The target is the D-alanyl carrier protein of Heyndrickxia ginsengihumi: MEKQEVFNMLAEVCQDDVVVNEPDIDLFEHNLLDSFGIITLLVEIEGRFGISIPITEFTREEWNTPNQIARKLAERE

The starting binder is a nanobody (VHH): QVQLAESGGGLVQAGGSLRLSCAASGRINSLRLAGWFRQAPGKERDFVAGITFVGDKTYYADSVKGRFTITRDNYKNTLYLQMDSLKPEDTAVYYCKGLGPRGRGRYGRHVWGQGTLVTVSS

Predicted starting complex, target first:
């Protein structure tokens, strides 16, 4: 998967293009991603990329920016 | 296009129970994810419970775990929230939310209901 596809998915989930334009923005501190948003994201990741991530692996410390999310997804290809 | 409408709110004493319903105008199983939120006076809208439509995985806010149960009924085209052991702190307007199928639309199709008021008296 390409980084831009991940950013476009995040823009849909967060309903804000800022995640494409500022890929180091903290999604939780800026209220771009909440608990329902996390569930939405995991569902979208599985549907788009075929990657299943248990919610217990999704930590706010390691998954808090668009760049970090893209890196984590790339590790699981 | 799915539209959502909540019902079942009302006044209940602490320790009591209520069951909220969220009726869908389209096929509810066309959603990939649905859930309940609540907004207490002067507060932000908070997540309460969610359910995935593949696998029926359920998720709950810590404040409601063990007391609230989210379910769905495809025949009645309805999402439910069973609320037991209610506390005054559960007083809020409760909203149903759905995530529609991925389509050609940008940003997906997030759908909100109008809300139903739950008041828990002490």
């Amino acid at each position: 998967m390409e980084k831009q596809e991940v950013f476009n998915m995040l823009a849909e989930v967060c309903q804000d293009d800022v995640v494409v334009n500022e890929p180091d923005i903290d999604l939780f501190e800026h209220n771009l991603l909440d608990s329902f948003g996390i569930i939405t994201l995991l569902v979208e990741i599985e549907g788009r990329f075929g990657i299943s991530i248990p919610i217990t692996e999704f930590t706010r410390e390691e998954w808090n920016t668009p760049n970090q999310i893209a890196r984590k997804l790339a590790e699981r290809e | 296009q799915v539209q959502l409408a909540e019902s079942g709110g009302g006044l209940v004493q602490a320790g009591g129970s209520l069951r909220l319903s969220c009726a869908a105008s389209g096929r509810i199983n066309s959603l990939r994810l649905a859930g309940w939120f609540r907004q207490a006076p002067g507060k932000e809208r908070d997540f309460v419970a969610g359910i995935t439509f593949v696998g029926d995985k359920t998720y709950y806010a810590d404040s409601v775990k063990g007391r609230f149960t989210i379910t769905r009924d495809n025949y009645k085209n309805t999402l439910y929230l069973q609320m037991d052991s209610l506390k005054p702190e559960d007083t809020a307007v409760y909203y149903c939310k759905g995530l529609g199928p991925r389509g050609r639309g940008r940003y997906g199709r997030h759908v909100w209901g109008q809300g139903t008021l739950v008041t828990v008296s002490s």

The site takes in the target's helical residues E12, V13, S35, F36, I39, T40, V43, E44, E46 and I55, with Q15 and D34 in loops. At the start, the binder's L33, F37, F47, Y59 and K97 cover the patch around target F36 and I39, while CDR3 reaches target E12, Q15, D17 and E44. Numbering is sequential along each chain and follows no antibody scheme.

All structures and outcomes here come from a model, and are plausible but untested predictions. Each step edits the parent sequence, meaning the best design so far, and is compared with it.

The first step, L33→M in CDR1, is predicted to bind more weakly. Leucine rests against target F36, I39 and T40. With the longer, more flexible methionine, the model cannot place the binder reliably, so there are no new contacts to compare. L33 stays.

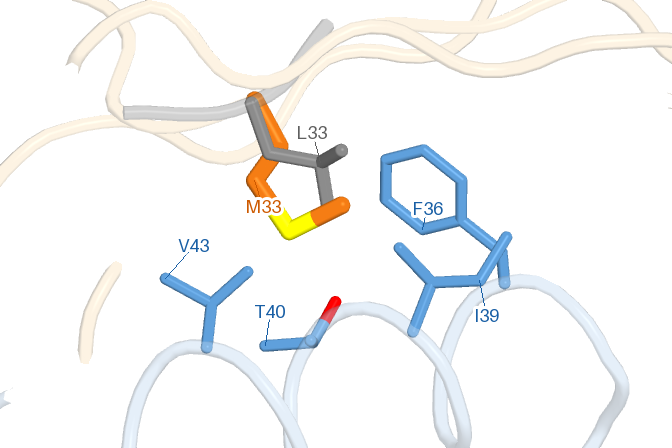
L33→M beside target F36, I39, T40 and V43, with the old side chain gray, the new one orange and target residues blue. Dashes in these pictures mark polar contacts in a single prediction; a bond that most other predictions lack is treated as absent in the text.

With H110→Y in CDR3, predicted affinity is higher. Histidine touches only target Q15. Tyrosine keeps that contact, reaches target F36 and hydrogen bonds to the backbone of V13. A ring tipped with a hydroxyl seems to suit this border between polar and nonpolar surface, and the edit joins the parent sequence.

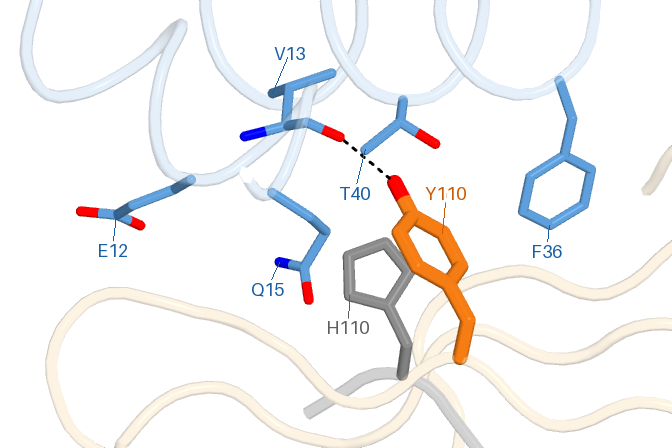
H110→Y with target E12, V13, Q15, F36 and T40.

R32→L in CDR1 is predicted to bind more tightly. Arginine forms a salt bridge with target E44, which leucine only grazes. Binder K57 also loses its bridge to target E46, while binder F47 gains contact with target F36. Better nonpolar packing may outweigh the lost charge pairs, which are often worth little when exposed to water. L32 is kept.

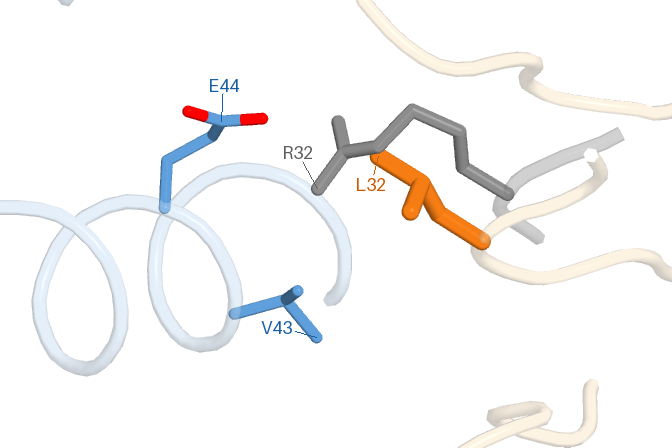
R32→L near target V43 and E44.

The next step combines Y59→F in CDR2 with L99→I and G108→E in CDR3, and the predicted effect is negative. F59 keeps target I39 but loses I55, I99 adds target F36 to its T40 contact, and E108 finds no lasting partner where glycine skimmed target E12 and Q15. Binder Y110 gains a hydrogen bond to the target's E12 backbone, but binder F47 leaves I39 and Y107 leaves A11 and E12. A glutamate near target E12 could be repelled, though no edit can be singled out. None is kept.

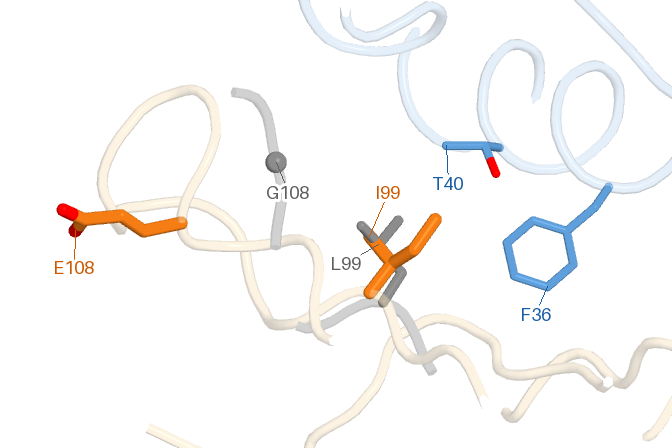
L99→I and G108→E with target F36 and T40.

L33→I makes the binder much less likely to bind, by the model. Both isomers touch target F36 and I39, and the salt bridge from binder R106 to target D17 disappears. The local contacts do not explain so large a drop. Leucine remains.

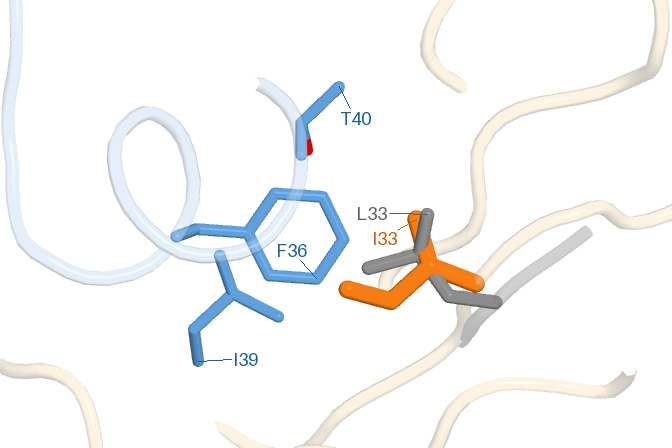
L33→I beside target F36, I39 and T40.

For L99→A, predicted affinity is far higher. Leucine leans on target T40, whereas alanine meets F36. Binder L32 now reaches target V43 and E44, and binder T52 reaches V43. Binder R102 gives up its salt bridge to E44, and Y107 its contacts with target A11 and E12. The smaller side chain probably lets CDR1 and CDR2 settle closer to the helix. A99 is carried forward.

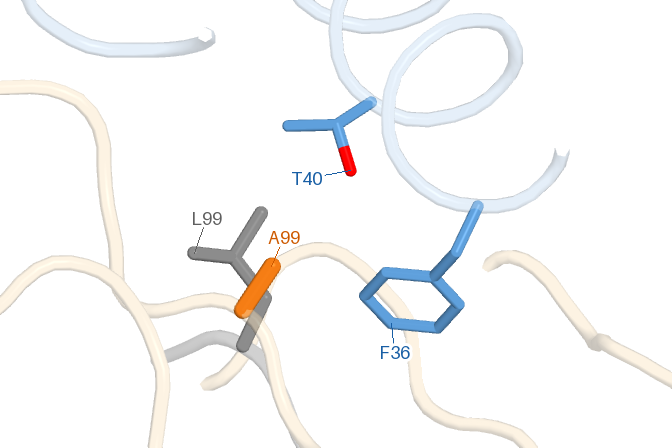
L99→A with target F36 and T40.

Together, P101→H, Y107→I and G108→L in CDR3 have a positive predicted effect. Proline has no stable contact, but H101 lies against target E44 and hydrogen bonds to it. Glycine only brushes target Q15, while L108 covers target E12, V13 and T40 and bonds to E12 through its own backbone. Position 107 stays marginal, shifting from Q15 to E12. Binder L32 loses E44, and R106 loses target A11 and Q15. The new contacts at 101 and 108 are plausible sources of the gain, but neither is tested alone. All three edits enter the parent sequence.

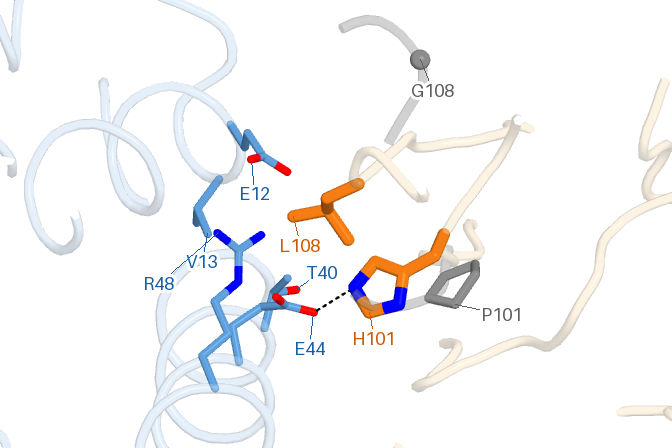
G108→L and P101→H with target E12, V13, T40, E44 and R48, the old binder laid onto the new pose.

L33→V leaves predicted affinity about level. Valine retains target F36, I39 and T40 and adds V43. It branches next to the backbone as isoleucine does, so branching alone is unlikely to explain the isoleucine result, although the parent sequence has changed since then. Leucine stays.

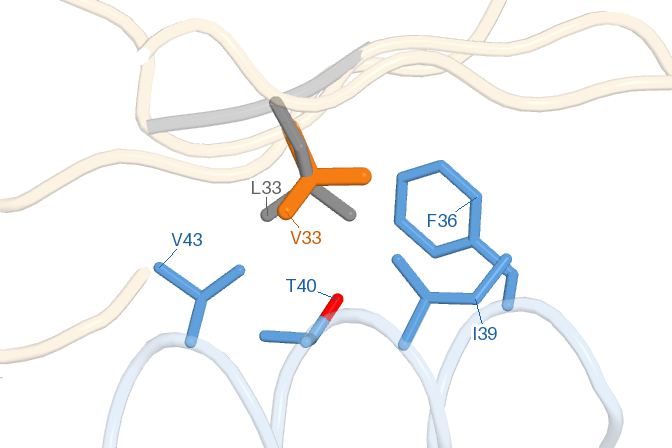
L33→V beside target F36, I39, T40 and V43.

Y110→W is predicted to bind far more weakly. Tryptophan touches target V13, Q15, F36 and T40 just as tyrosine does, but the hydrogen bond to the V13 backbone is gone. That loss, perhaps with crowding from the larger ring, is the likely cost. Y110 is retained.

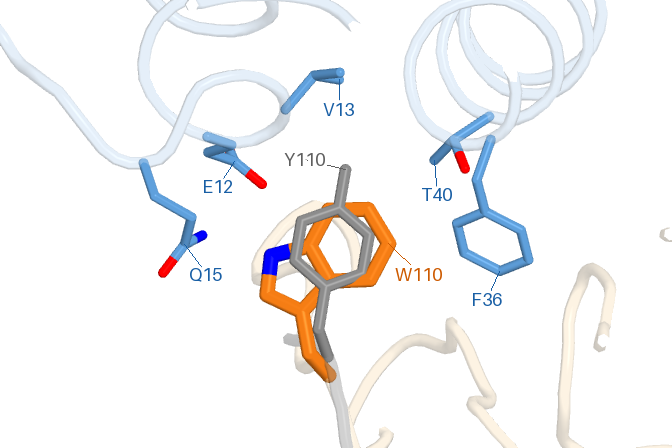
Y110→W with target E12, V13, Q15, F36 and T40.

Y110→R also lowers predicted affinity, though less steeply. Arginine hydrogen bonds to target Q15 and to the backbone of E12 and V13, and binder K57 regains its bridge to target E46. However, the ring's packing against V13, F36 and T40 is lost. Taken with tryptophan, this suggests that the position needs both the bond and the nonpolar contact. The edit is dropped.

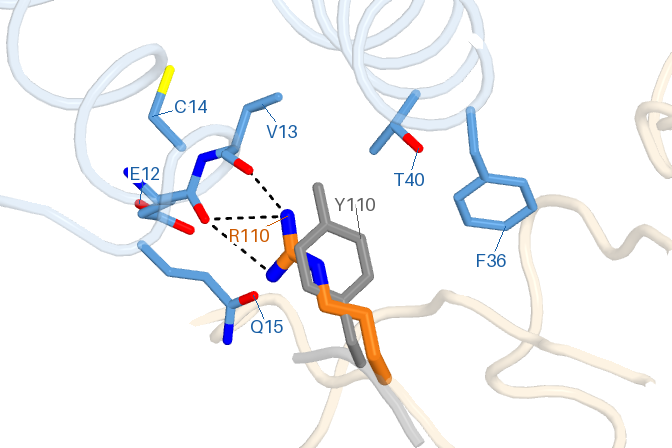
Y110→R with target E12, V13, C14, Q15, F36 and T40.

With L33→F, Y59→V and Y110→I together, the design is far less likely to bind, by the model. No dependable pose emerges. The edits enlarge the residue facing target F36, shorten the one spanning I39 and I55, and remove the hydroxyl that bonds to V13. Any of these could be responsible, and all are discarded.

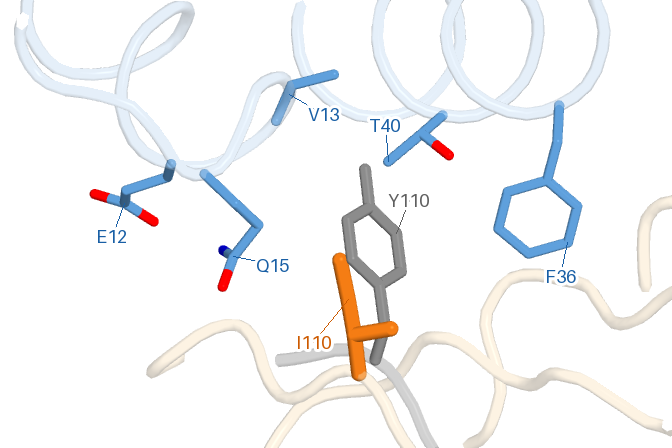
Y110→I with target E12, V13, Q15, F36 and T40.

The predicted effect of G55→K in CDR2 is neutral. Glycine makes no lasting contact, while lysine forms a salt bridge with target E46, and binder L32 regains target E44. The cost of stripping water from the charges may cancel their attraction. The parent sequence keeps glycine.

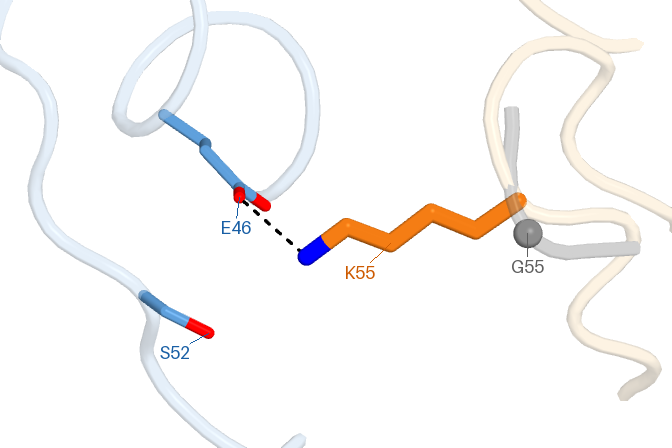
G55→K near target E46 and S52.

A34→M in CDR1 is predicted to bind about as tightly as the parent sequence. Both side chains merely graze target F36, so the extra length adds no useful contact. The edit is not adopted.

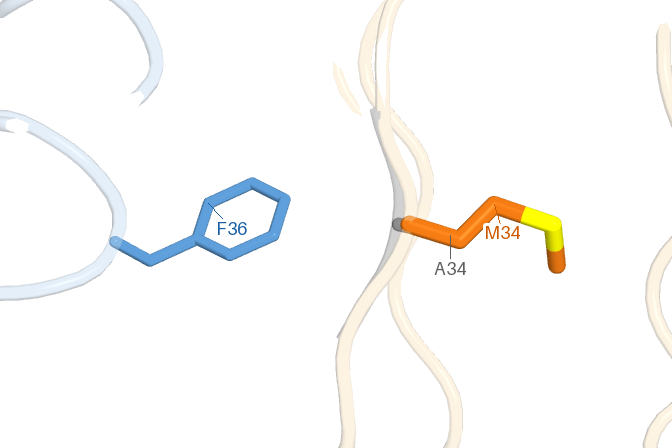
A34→M near target F36.

G105→T in CDR3 makes no clear difference to predicted affinity. Neither residue engages the target steadily, and glycine stays.

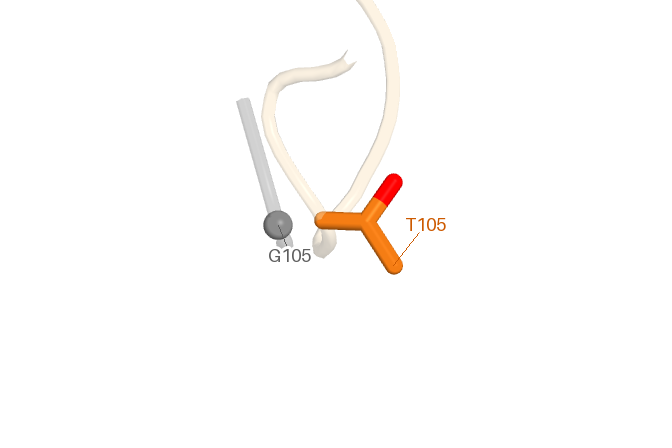
G105→T, with no target residue close enough to draw.

Combining L33→V, G55→K and the CDR3 edit R109→Y is neutral, by the model. V33 again adds target V43 and K55 again pairs with target E46, while position 109 stays off the target as either residue. The parent sequence is unchanged.

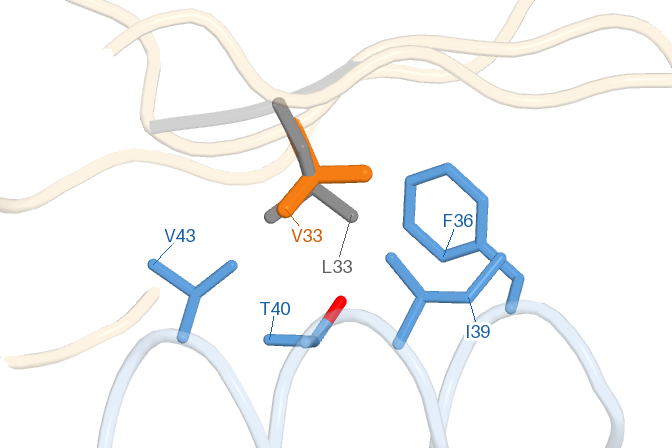
L33→V beside target F36, I39, T40 and V43.

When L33→V and G55→K come with F53→I in CDR2, predicted affinity again holds steady. The contacts with target V43 and E46 recur, position 53 has no steady partner before or after, and binder Y110 slips off target T40. These edits are set aside.

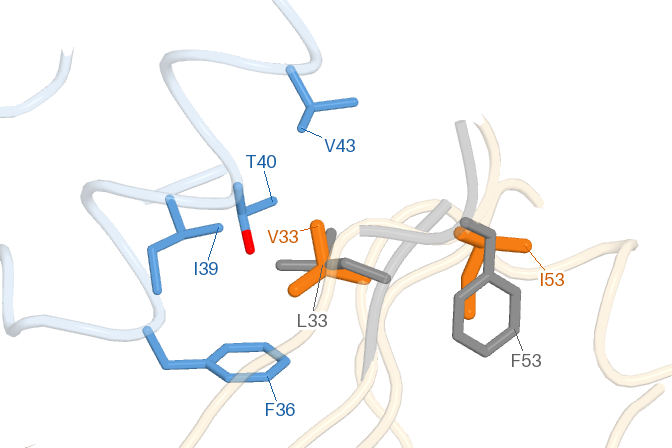
L33→V and F53→I with target F36, I39, T40 and V43.

R106→G in CDR3 leaves the design about as likely to bind, by the model. This arginine once paired with target D17, but it has no stable contact in the current parent sequence, and neither does glycine. R106 remains.

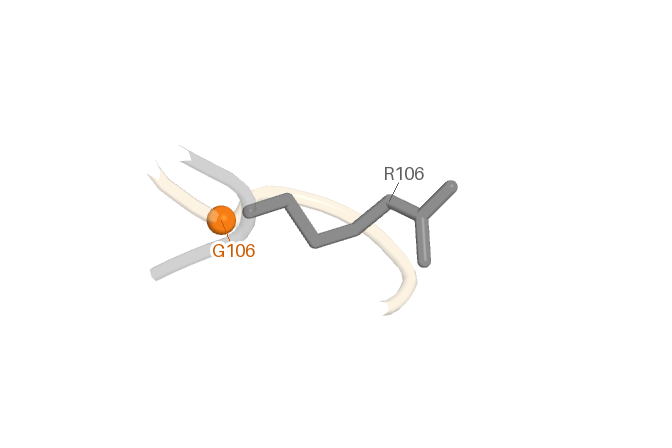
R106→G, with no target residue close enough to draw.

For L32→K, the predicted effect is negligible. Lysine preserves leucine's contact with target V43 and adds a salt bridge to E44. As at position 55, a new charge pair brings no evident gain, so L32 stays.

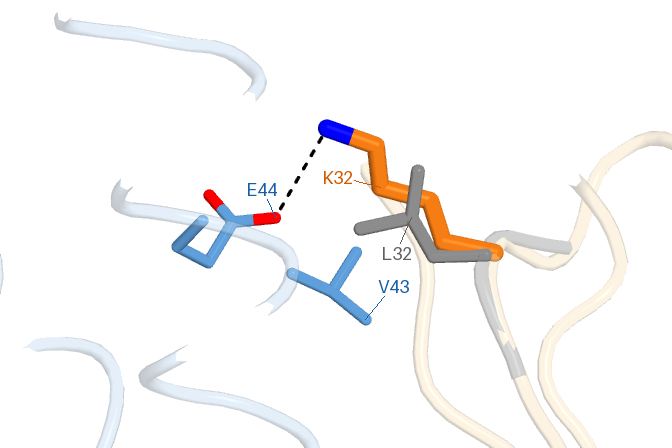
L32→K near target V43 and E44.

The best design carries R32→L, L99→A, P101→H, Y107→I, G108→L and H110→Y. It has a confidently modelled interface and is predicted to bind far more tightly than the start: QVQLAESGGGLVQAGGSLRLSCAASGRINSLLLAGWFRQAPGKERDFVAGITFVGDKTYYADSVKGRFTITRDNYKNTLYLQMDSLKPEDTAVYYCKGAGHRGRGRILRYVWGQGTLVTVSS

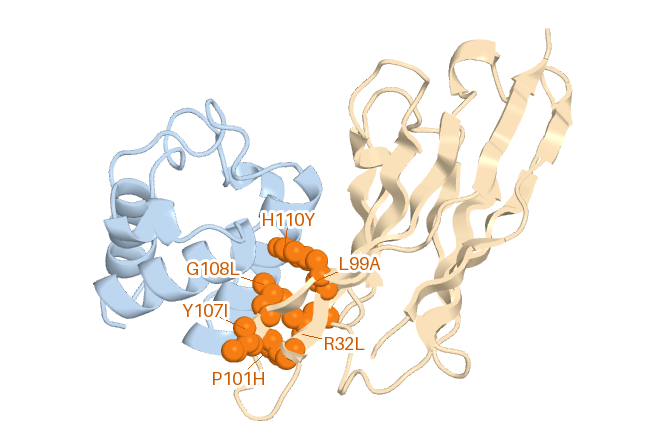
The final complex, with the target pale blue, the binder pale orange and side chains that differ from the start as orange spheres.

For this target, the predictions favor close nonpolar packing around its F36, I39, T40 and V43. Binder F37, F47 and K97 help enclose F36, Y59 spans I39 and I55, and L32 and T52 cover V43. Position 33 does best with leucine or valine, and 99 with a small residue such as alanine. At 110, tyrosine is preferred, probably because it combines ring packing with a hydrogen bond to the target's V13 backbone. H101 against target E44 and L108 across E12, V13 and T40 extend the interface, though they are supported only as part of a group.

The model argues against methionine or isoleucine at binder position 33, leucine at 99, and tryptophan or arginine at 110. Added salt bridges to target E44 or E46 bring no predicted gain, and neither do the edits tried at binder positions 34, 53, 105, 106 and 109, which have little or no contact with the target.